Interviewer: What is the target, and where does the binder sit?

Designer: It is an ABM domain-containing protein from Alphaproteobacteria, possibly one domain of it. A 94-residue minibinder is modelled against its helices and the neighbouring loop and strand residues. Structures and outcomes alike are computed, with each effect judged from the predicted interface and nothing measured in a lab.

Interviewer: The target sequence is: MSEQLTVVAHLVARPHKIDETKKFLLSLIDATRAEPGCIDYDLHQDDDRPAEFTFYENWKNRAEWDKHMETPNLHEFARRADELFAVPPHIRLMTMISK

The binder starts as this parent sequence: SPENAGLTFEQRLEKMRREALADLRQLRASTEADAAEYGIPDGNVAEIRAQEDEAERGILAAQTPFYFIQLIFAIQFIRRRLREDRDAVIAGLQ

Predicted complex (target, then binder):
């Protein structure tokens, strides 16, 4: 059985795109949480830096997250990166090692 | 999507690879056209070409959908760099 995957995606909106980015990222939530392999999919905004957002995600395994990467929503997310973000998204894939 | 129906995982990866290479070819053509038309500094063009070369190596090596998503990001940000360098030359001519 494949290990559960934790994903942390850090996103920095362009200064003039903060509200539009927030709306777009929120629009991904319902469909993503409905994917069979999704355990958690939680969007956070930094308390002091309103342009900075973090997705905290848990997936049943890496294969389920790869299916998520094939969805039209994630391809649209990738294609809008230049429009919305100041820097490329930073995405980390991790395995929880504490019990 | 309907065009992915019935494709194996390997076929979907190869489709993503072909699409990424096509996007990169368009970017390379834009780089050369803009460099010639606007006279973008040679050093800037060399840096853009190096980024394009790195992206191409990544596309050819990519083995997961996640890597193709990251390559889409990379191509987008190289396009931004080209656009910014072009716009800087235009602003200097005004």
């Amino acid at each position: 059985m494949s290990e559960q995957l934790t994903v942390v995606a850090h996103l920095v909106a362009r200064p003039h795109k903060i509200d539009e980015t927030k709306k777009f990222l929120l629009s991904l939530i319902d469909a993503t949480r409905a994917e069979p392999g999704c355990i958690d999919y939680d969007l956070h905004q930094d308390d002091d830096r309103p342009a900075e957002f973090t997705f905290y995600e848990n997936w049943k395994n890496r294969a389920e997250w790869d299916k998520h990467m094939e969805t039209p929503n994630l391809h649209e997310f990738a294609r809008r990166a230049d429009e919305l973000f100041a820097v490329p998204p930073h995405i980390r894939l991790m395995t929880m090692i504490s019990k | 999507s309907p065009e992915n129906a019935g494709l194996t995982f390997e076929q979907r990866l190869e489709k993503m690879r072909r699409e990424a290479l096509a996007d990169l070819r368009q970017l390379r053509a834009s780089t050369e056209a803009d460099a010639a038309e606007y006279g973008i500094p040679d050093g800037n063009v060399a840096e853009i070409r190096a980024q394009e070369d790195e992206a191409e190596r990544g596309i050819l090596a990519a083995q997961t959908p996640f890597y193709f998503i990251q390559l889409i990001f990379a191509i987008q940000f190289i396009r931004r760099r080209l656009r910014e360098d072009r716009d800087a030359v235009i602003a200097g001519l005004q």

How do they meet?

Designer: The binder's third helix lays Phe66, Ile69, Phe73 and Phe77 along a largely nonpolar surface. Its first helix adds Arg12 and Met16.

Interviewer: What comes of leucine in place of the binder's Thr64, with valine in place of Ile69?

Designer: The pair is computed to be strongly unfavorable. Thr64, in a loop, only grazes target Arg62 and Asp66, while Ile69 rests on target Met69, His75 and Ala78. Valine may fill that space less well, but the variant has no reliable placement, and the changes cannot be separated.

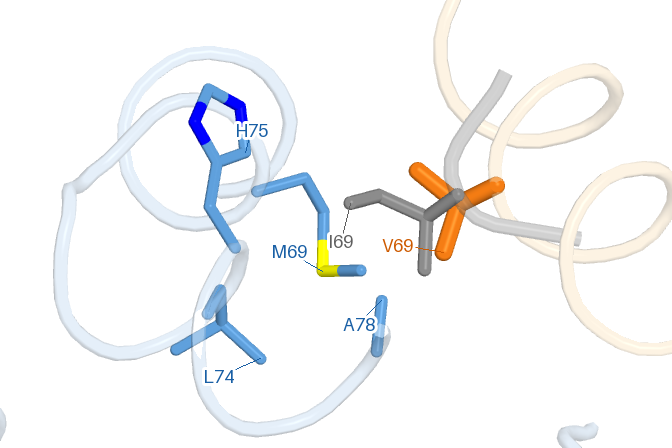
Valine in place of Ile69 near target Met69, Leu74, His75 and Ala78, with the old side chain gray, the new orange and target residues blue. Dashes in these pictures mark polar contacts in a single prediction; the text counts only contacts that most of the models share.

Interviewer: And isoleucine in place of Arg12?

Designer: That is computed to be very unfavorable. Arginine forms a salt bridge with target Glu70; isoleucine still touches it but cannot pair with its charge. Binder Ile69 and Ile72 also lose some packing, suggesting that the bridge helps seat the third helix.

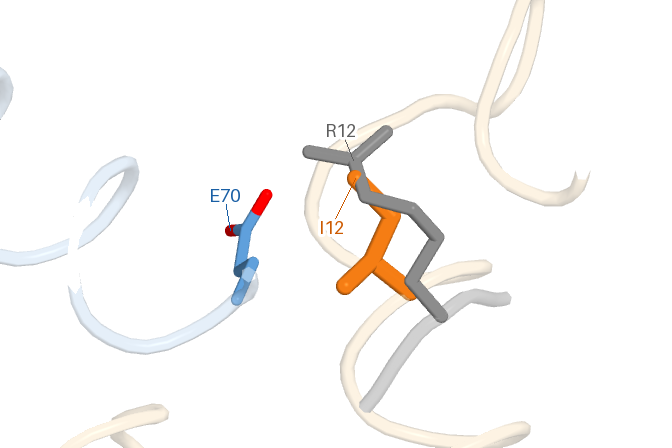
Isoleucine in place of Arg12, beside target Glu70.

Interviewer: What about lysine in place of Ile69 and glutamine in place of Arg80?

Designer: Together they are computed to be highly unfavorable, leaving no dependable arrangement. Lysine brings charge to a mostly nonpolar patch. Glutamine replaces an arginine that pairs with target Asp82 and hydrogen-bonds to the backbone of Asp82, Phe85 and Ala86. Either change could be responsible.

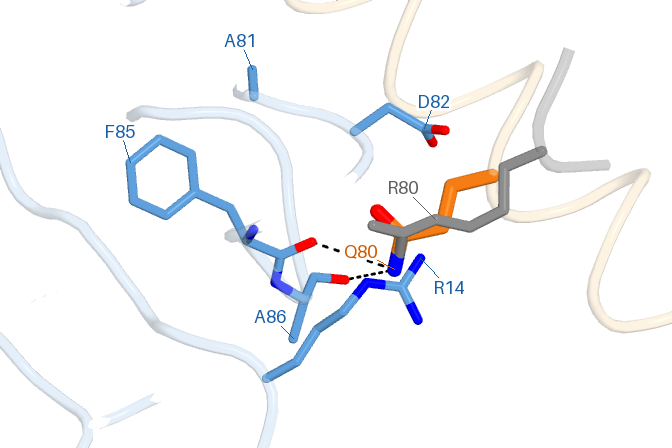
Glutamine in place of Arg80, near target Arg14, Asp82, Phe85 and Ala86.

Interviewer: How does tyrosine in place of the binder's Phe77 fare?

Designer: It is computed to be unfavorable. Phenylalanine lies against target Ala81, Phe85, Val87 and Pro88, whereas tyrosine meets Asp82 instead, and binder Arg80 loses its hydrogen bonds to the target backbone. The added hydroxyl probably suits this nonpolar patch poorly.

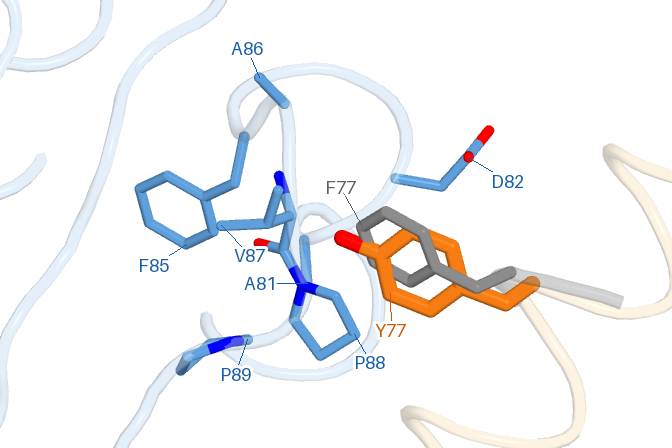
Tyrosine in place of Phe77, near target Ala81, Asp82 and Phe85 through Pro89.

Interviewer: And tryptophan in place of that Phe77, with tyrosine in place of Arg12?

Designer: This trial is computed to be unfavorable. Tryptophan keeps phenylalanine's partners and adds target Asp82. Tyr12 still touches target Glu70 and hydrogen-bonds to His75, but the salt bridge is gone, and binder Phe66 and Ile69 leave target Met69. Those losses may matter, though this trial isolates neither change.

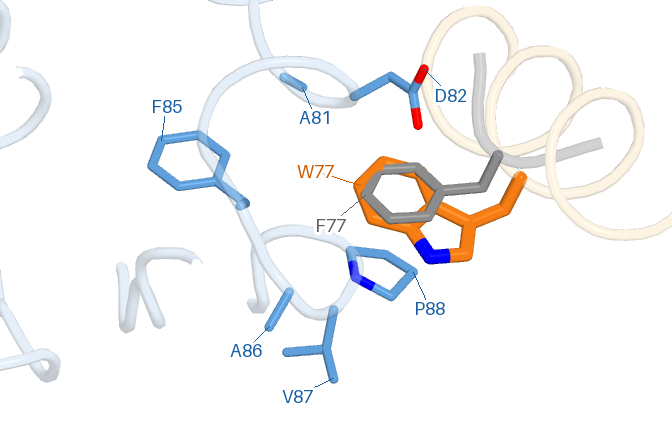
Tryptophan in place of Phe77, near target Ala81, Asp82 and Phe85 through Pro88.

Interviewer: What happens with aspartate in place of Ile72 and tyrosine in place of Gln76?

Designer: The combination is computed to be strongly unfavorable. In the parent sequence's third helix, Ile72 contacts target Ala78 and Arg79, and Gln76 contacts Arg79 and Asp82. Lost nonpolar surface or added bulk could hurt, but the variant's position is too uncertain to tell.

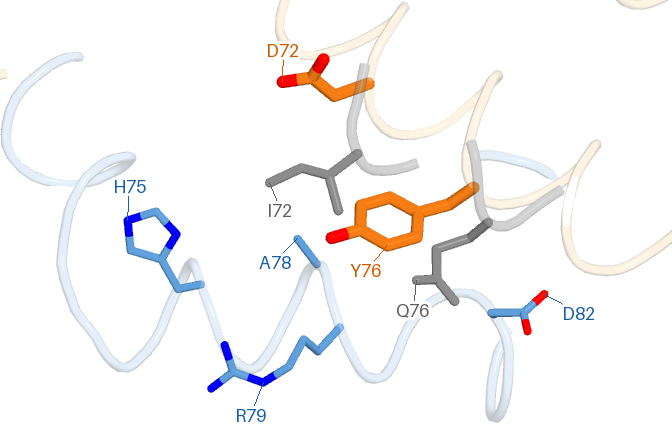
Aspartate in place of Ile72 and tyrosine in place of Gln76, near target His75, Ala78, Arg79 and Asp82.

Interviewer: What about valine in place of Phe9, in the binder's first helix?

Designer: It is computed to be very unfavorable, with no trustworthy placement. Phe9 only brushes target Glu70, so its contacts do not explain this. The ring might support the binder's own fold.

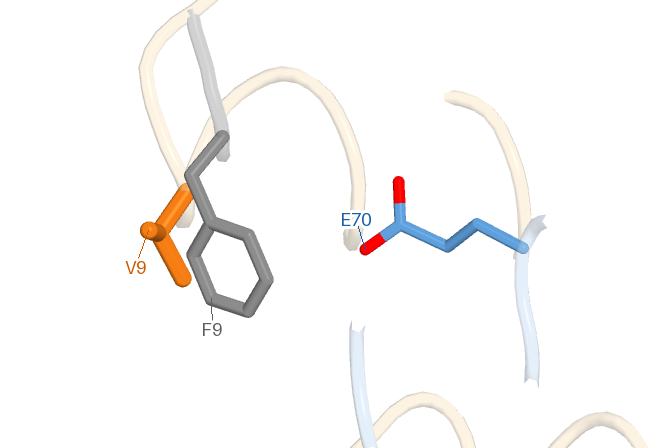
Valine in place of Phe9, near target Glu70.

Interviewer: Suppose the binder has asparagine in place of Ile72 and tyrosine in place of Phe77?

Designer: That is computed to be highly unfavorable, and no reliable contacts emerge. Tyrosine alone costs less, so asparagine probably adds damage, perhaps by removing nonpolar contact with target Ala78 and Arg79.

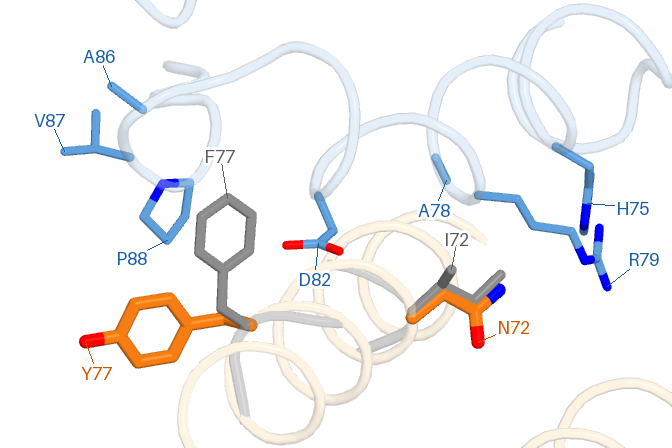
Asparagine in place of Ile72 and tyrosine in place of Phe77, overlaid on the parent's pose near target Ala78, Arg79, Asp82 and Val87.

Interviewer: And threonine in place of Arg12, with isoleucine in place of Gln76?

Designer: These changes are computed to be unfavorable. Thr12 loses hold of target Glu70, and Ile76 merely skims Ala78 and Asp82, giving up Arg79. The binder shifts, and its Pro65 and Phe66 lose contacts. The missing salt bridge is a plausible cause, but isoleucine may contribute.

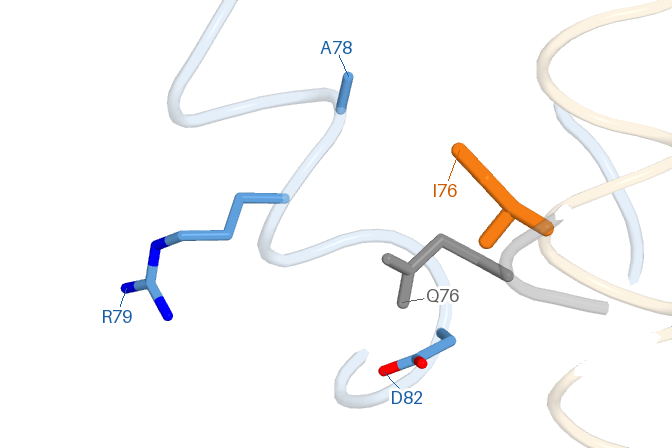
Isoleucine in place of Gln76, near target Ala78, Arg79 and Asp82.

Interviewer: What does tyrosine in place of Arg12 do alone?

Designer: Alone, it is computed to be strongly unfavorable, with no settled placement. Every replacement here removes the charge that pairs with target Glu70, a likely shared cost. The contacts leave unexplained why tyrosine fares less badly alongside Trp77.

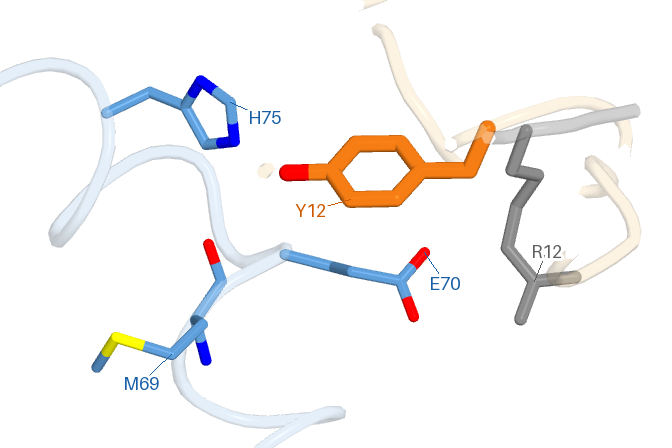
Tyrosine in place of Arg12, overlaid on the parent's pose near target Met69, Glu70 and His75.

Interviewer: How about glycine in place of Gln76?

Designer: This is computed to be favorable, and the variant becomes the parent sequence. Glutamine leans on target Arg79 and Asp82, while glycine scarcely reaches Asp82, and binder Arg80 loses its salt bridge there. Lost contacts do not explain a gain, particularly as glycine usually weakens helices. Perhaps glutamine's length fits awkwardly.

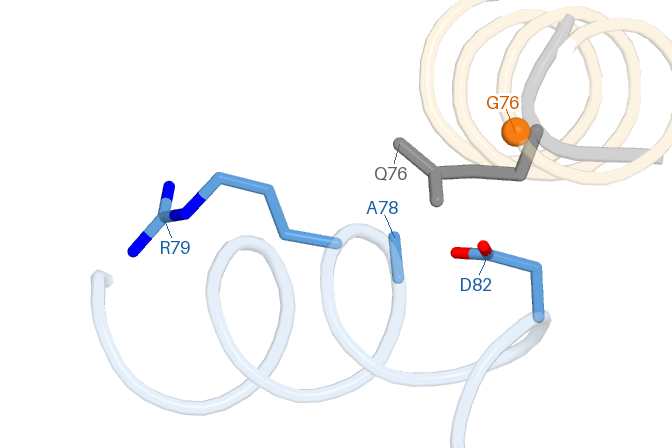
Glycine in place of Gln76, near target Ala78, Arg79 and Asp82.

Interviewer: What follows from isoleucine in place of Phe73, on the same helix?

Designer: It is computed to be favorable and is carried forward with Gly76. Isoleucine retains contact with the target's Phe77, Ala78, Ala81 and Pro89, dropping Ile91. A smaller, branched nonpolar side chain may fit this patch more comfortably than a ring.

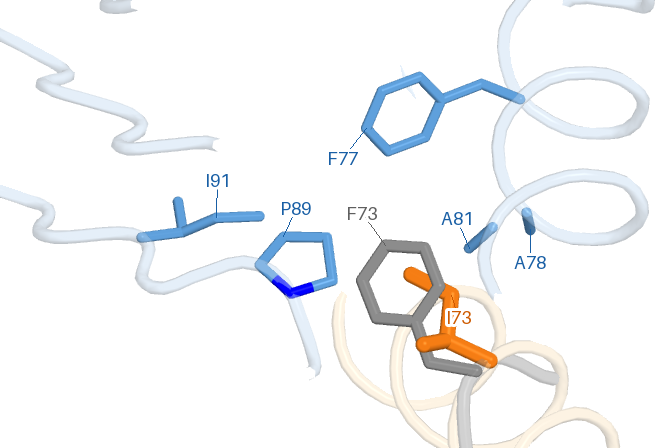
Isoleucine in place of Phe73, among target Phe77, Ala78, Ala81, Pro89 and Ile91.

Interviewer: And asparagine in place of Gly76?

Designer: The change is computed to be neutral, so glycine stays. Asparagine makes fuller contact with target Asp82 without evident benefit. The position apparently tolerates a polar side chain shorter than glutamine.

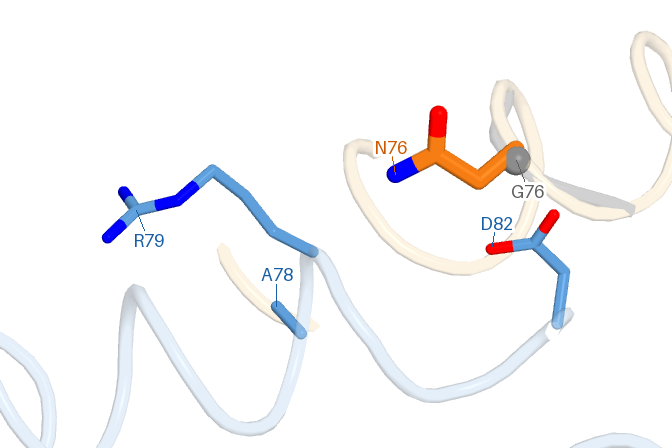
Asparagine in place of Gly76, near target Ala78, Arg79 and Asp82.

Interviewer: What about histidine in place of Ile69?

Designer: That is computed to be roughly neutral, and isoleucine remains. Histidine keeps target Met69 and Ala78, exchanging His75 for Leu74 and Phe77. Its ring, often uncharged, may fill the space comparably.

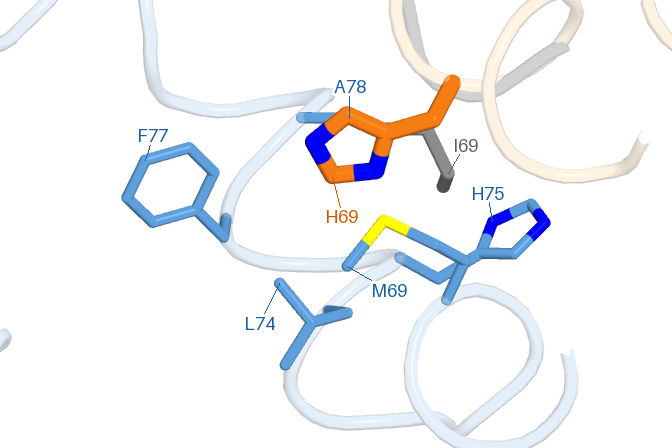
Histidine in place of Ile69, among target Met69, Leu74, His75, Phe77 and Ala78.

Interviewer: How do glutamate in place of Tyr67 and phenylalanine in place of Ile72 fare?

Designer: Together they are computed to be favorable, and both enter the parent sequence. Position 67, on the third helix, has no lasting target contact before or after. Phe72 rests on target His75 instead of Ala78 and Arg79, and binder Met16 regains contact with His75. Ring packing against histidine could help, but neither change can be credited alone.

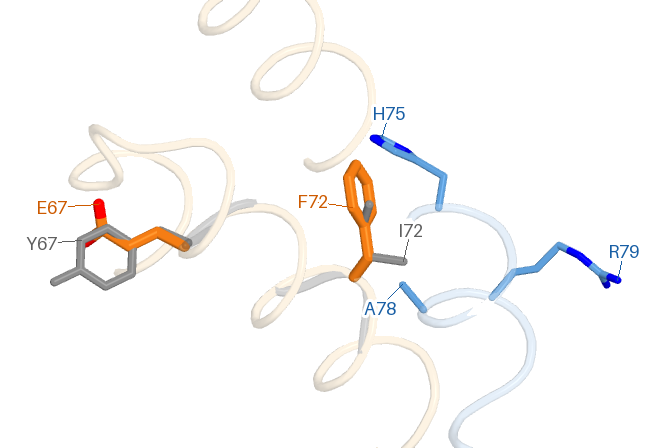
Glutamate in place of Tyr67 and phenylalanine in place of Ile72, with target His75, Ala78 and Arg79.

Interviewer: And asparagine in place of Arg83, further along that helix?

Designer: It is computed to be neutral, so arginine is kept. In this parent sequence Arg83 only grazes target Asp82, and asparagine makes no persistent contact. There seems little to lose.

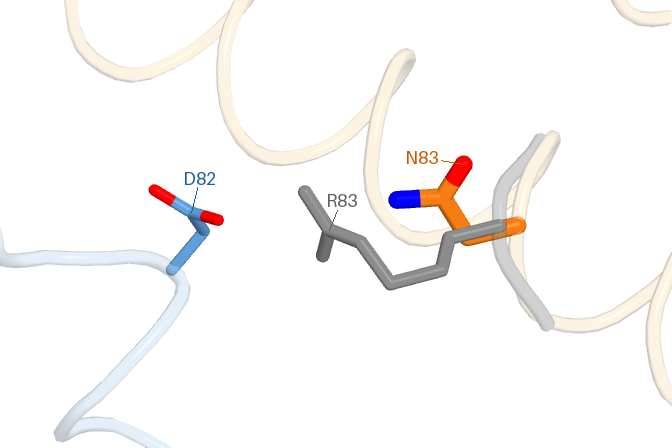
Asparagine in place of Arg83, near target Asp82.

Interviewer: Which design comes out best overall?

Designer: The one carrying Glu67, Phe72, Ile73 and Gly76. It is computed to be far more favorable than the start, with a confidently predicted interface. Its sequence is: SPENAGLTFEQRLEKMRREALADLRQLRASTEADAAEYGIPDGNVAEIRAQEDEAERGILAAQTPFEFIQLFIAIGFIRRRLREDRDAVIAGLQ

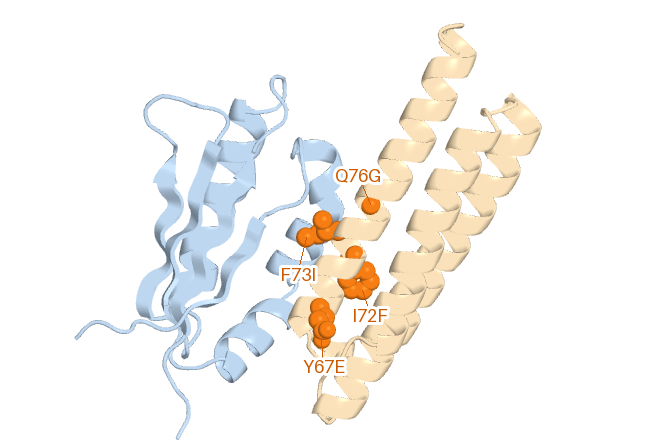
The whole final complex, with the target pale blue, the binder pale orange and side chains that differ from the start as orange spheres.

Interviewer: What does this target want from a binder?

Designer: The predictions favor a nonpolar helical face with an arginine toward each end of the interface. Binder Arg12 pairs with target Glu70, while binder Arg80 hydrogen-bonds to the target backbone at Asp82, Phe85 and Ala86, though Arg80 is never changed alone.

Between them, binder Pro65 meets target Asp66 and Glu70, and Phe66 covers target Trp65, Met69, Ile91 and Leu93. On the binder, the predictions favor isoleucine or histidine at 69, isoleucine over phenylalanine at 73, glycine or asparagine at 76, and phenylalanine at 77. Phe72, which joins Met16 against target His75, is favored in combination with Glu67.

They disfavor removing the binder's charge at 12, shrinking Phe9 to valine, adding a hydroxyl at 77 and, less certainly, placing a small polar side chain at 72.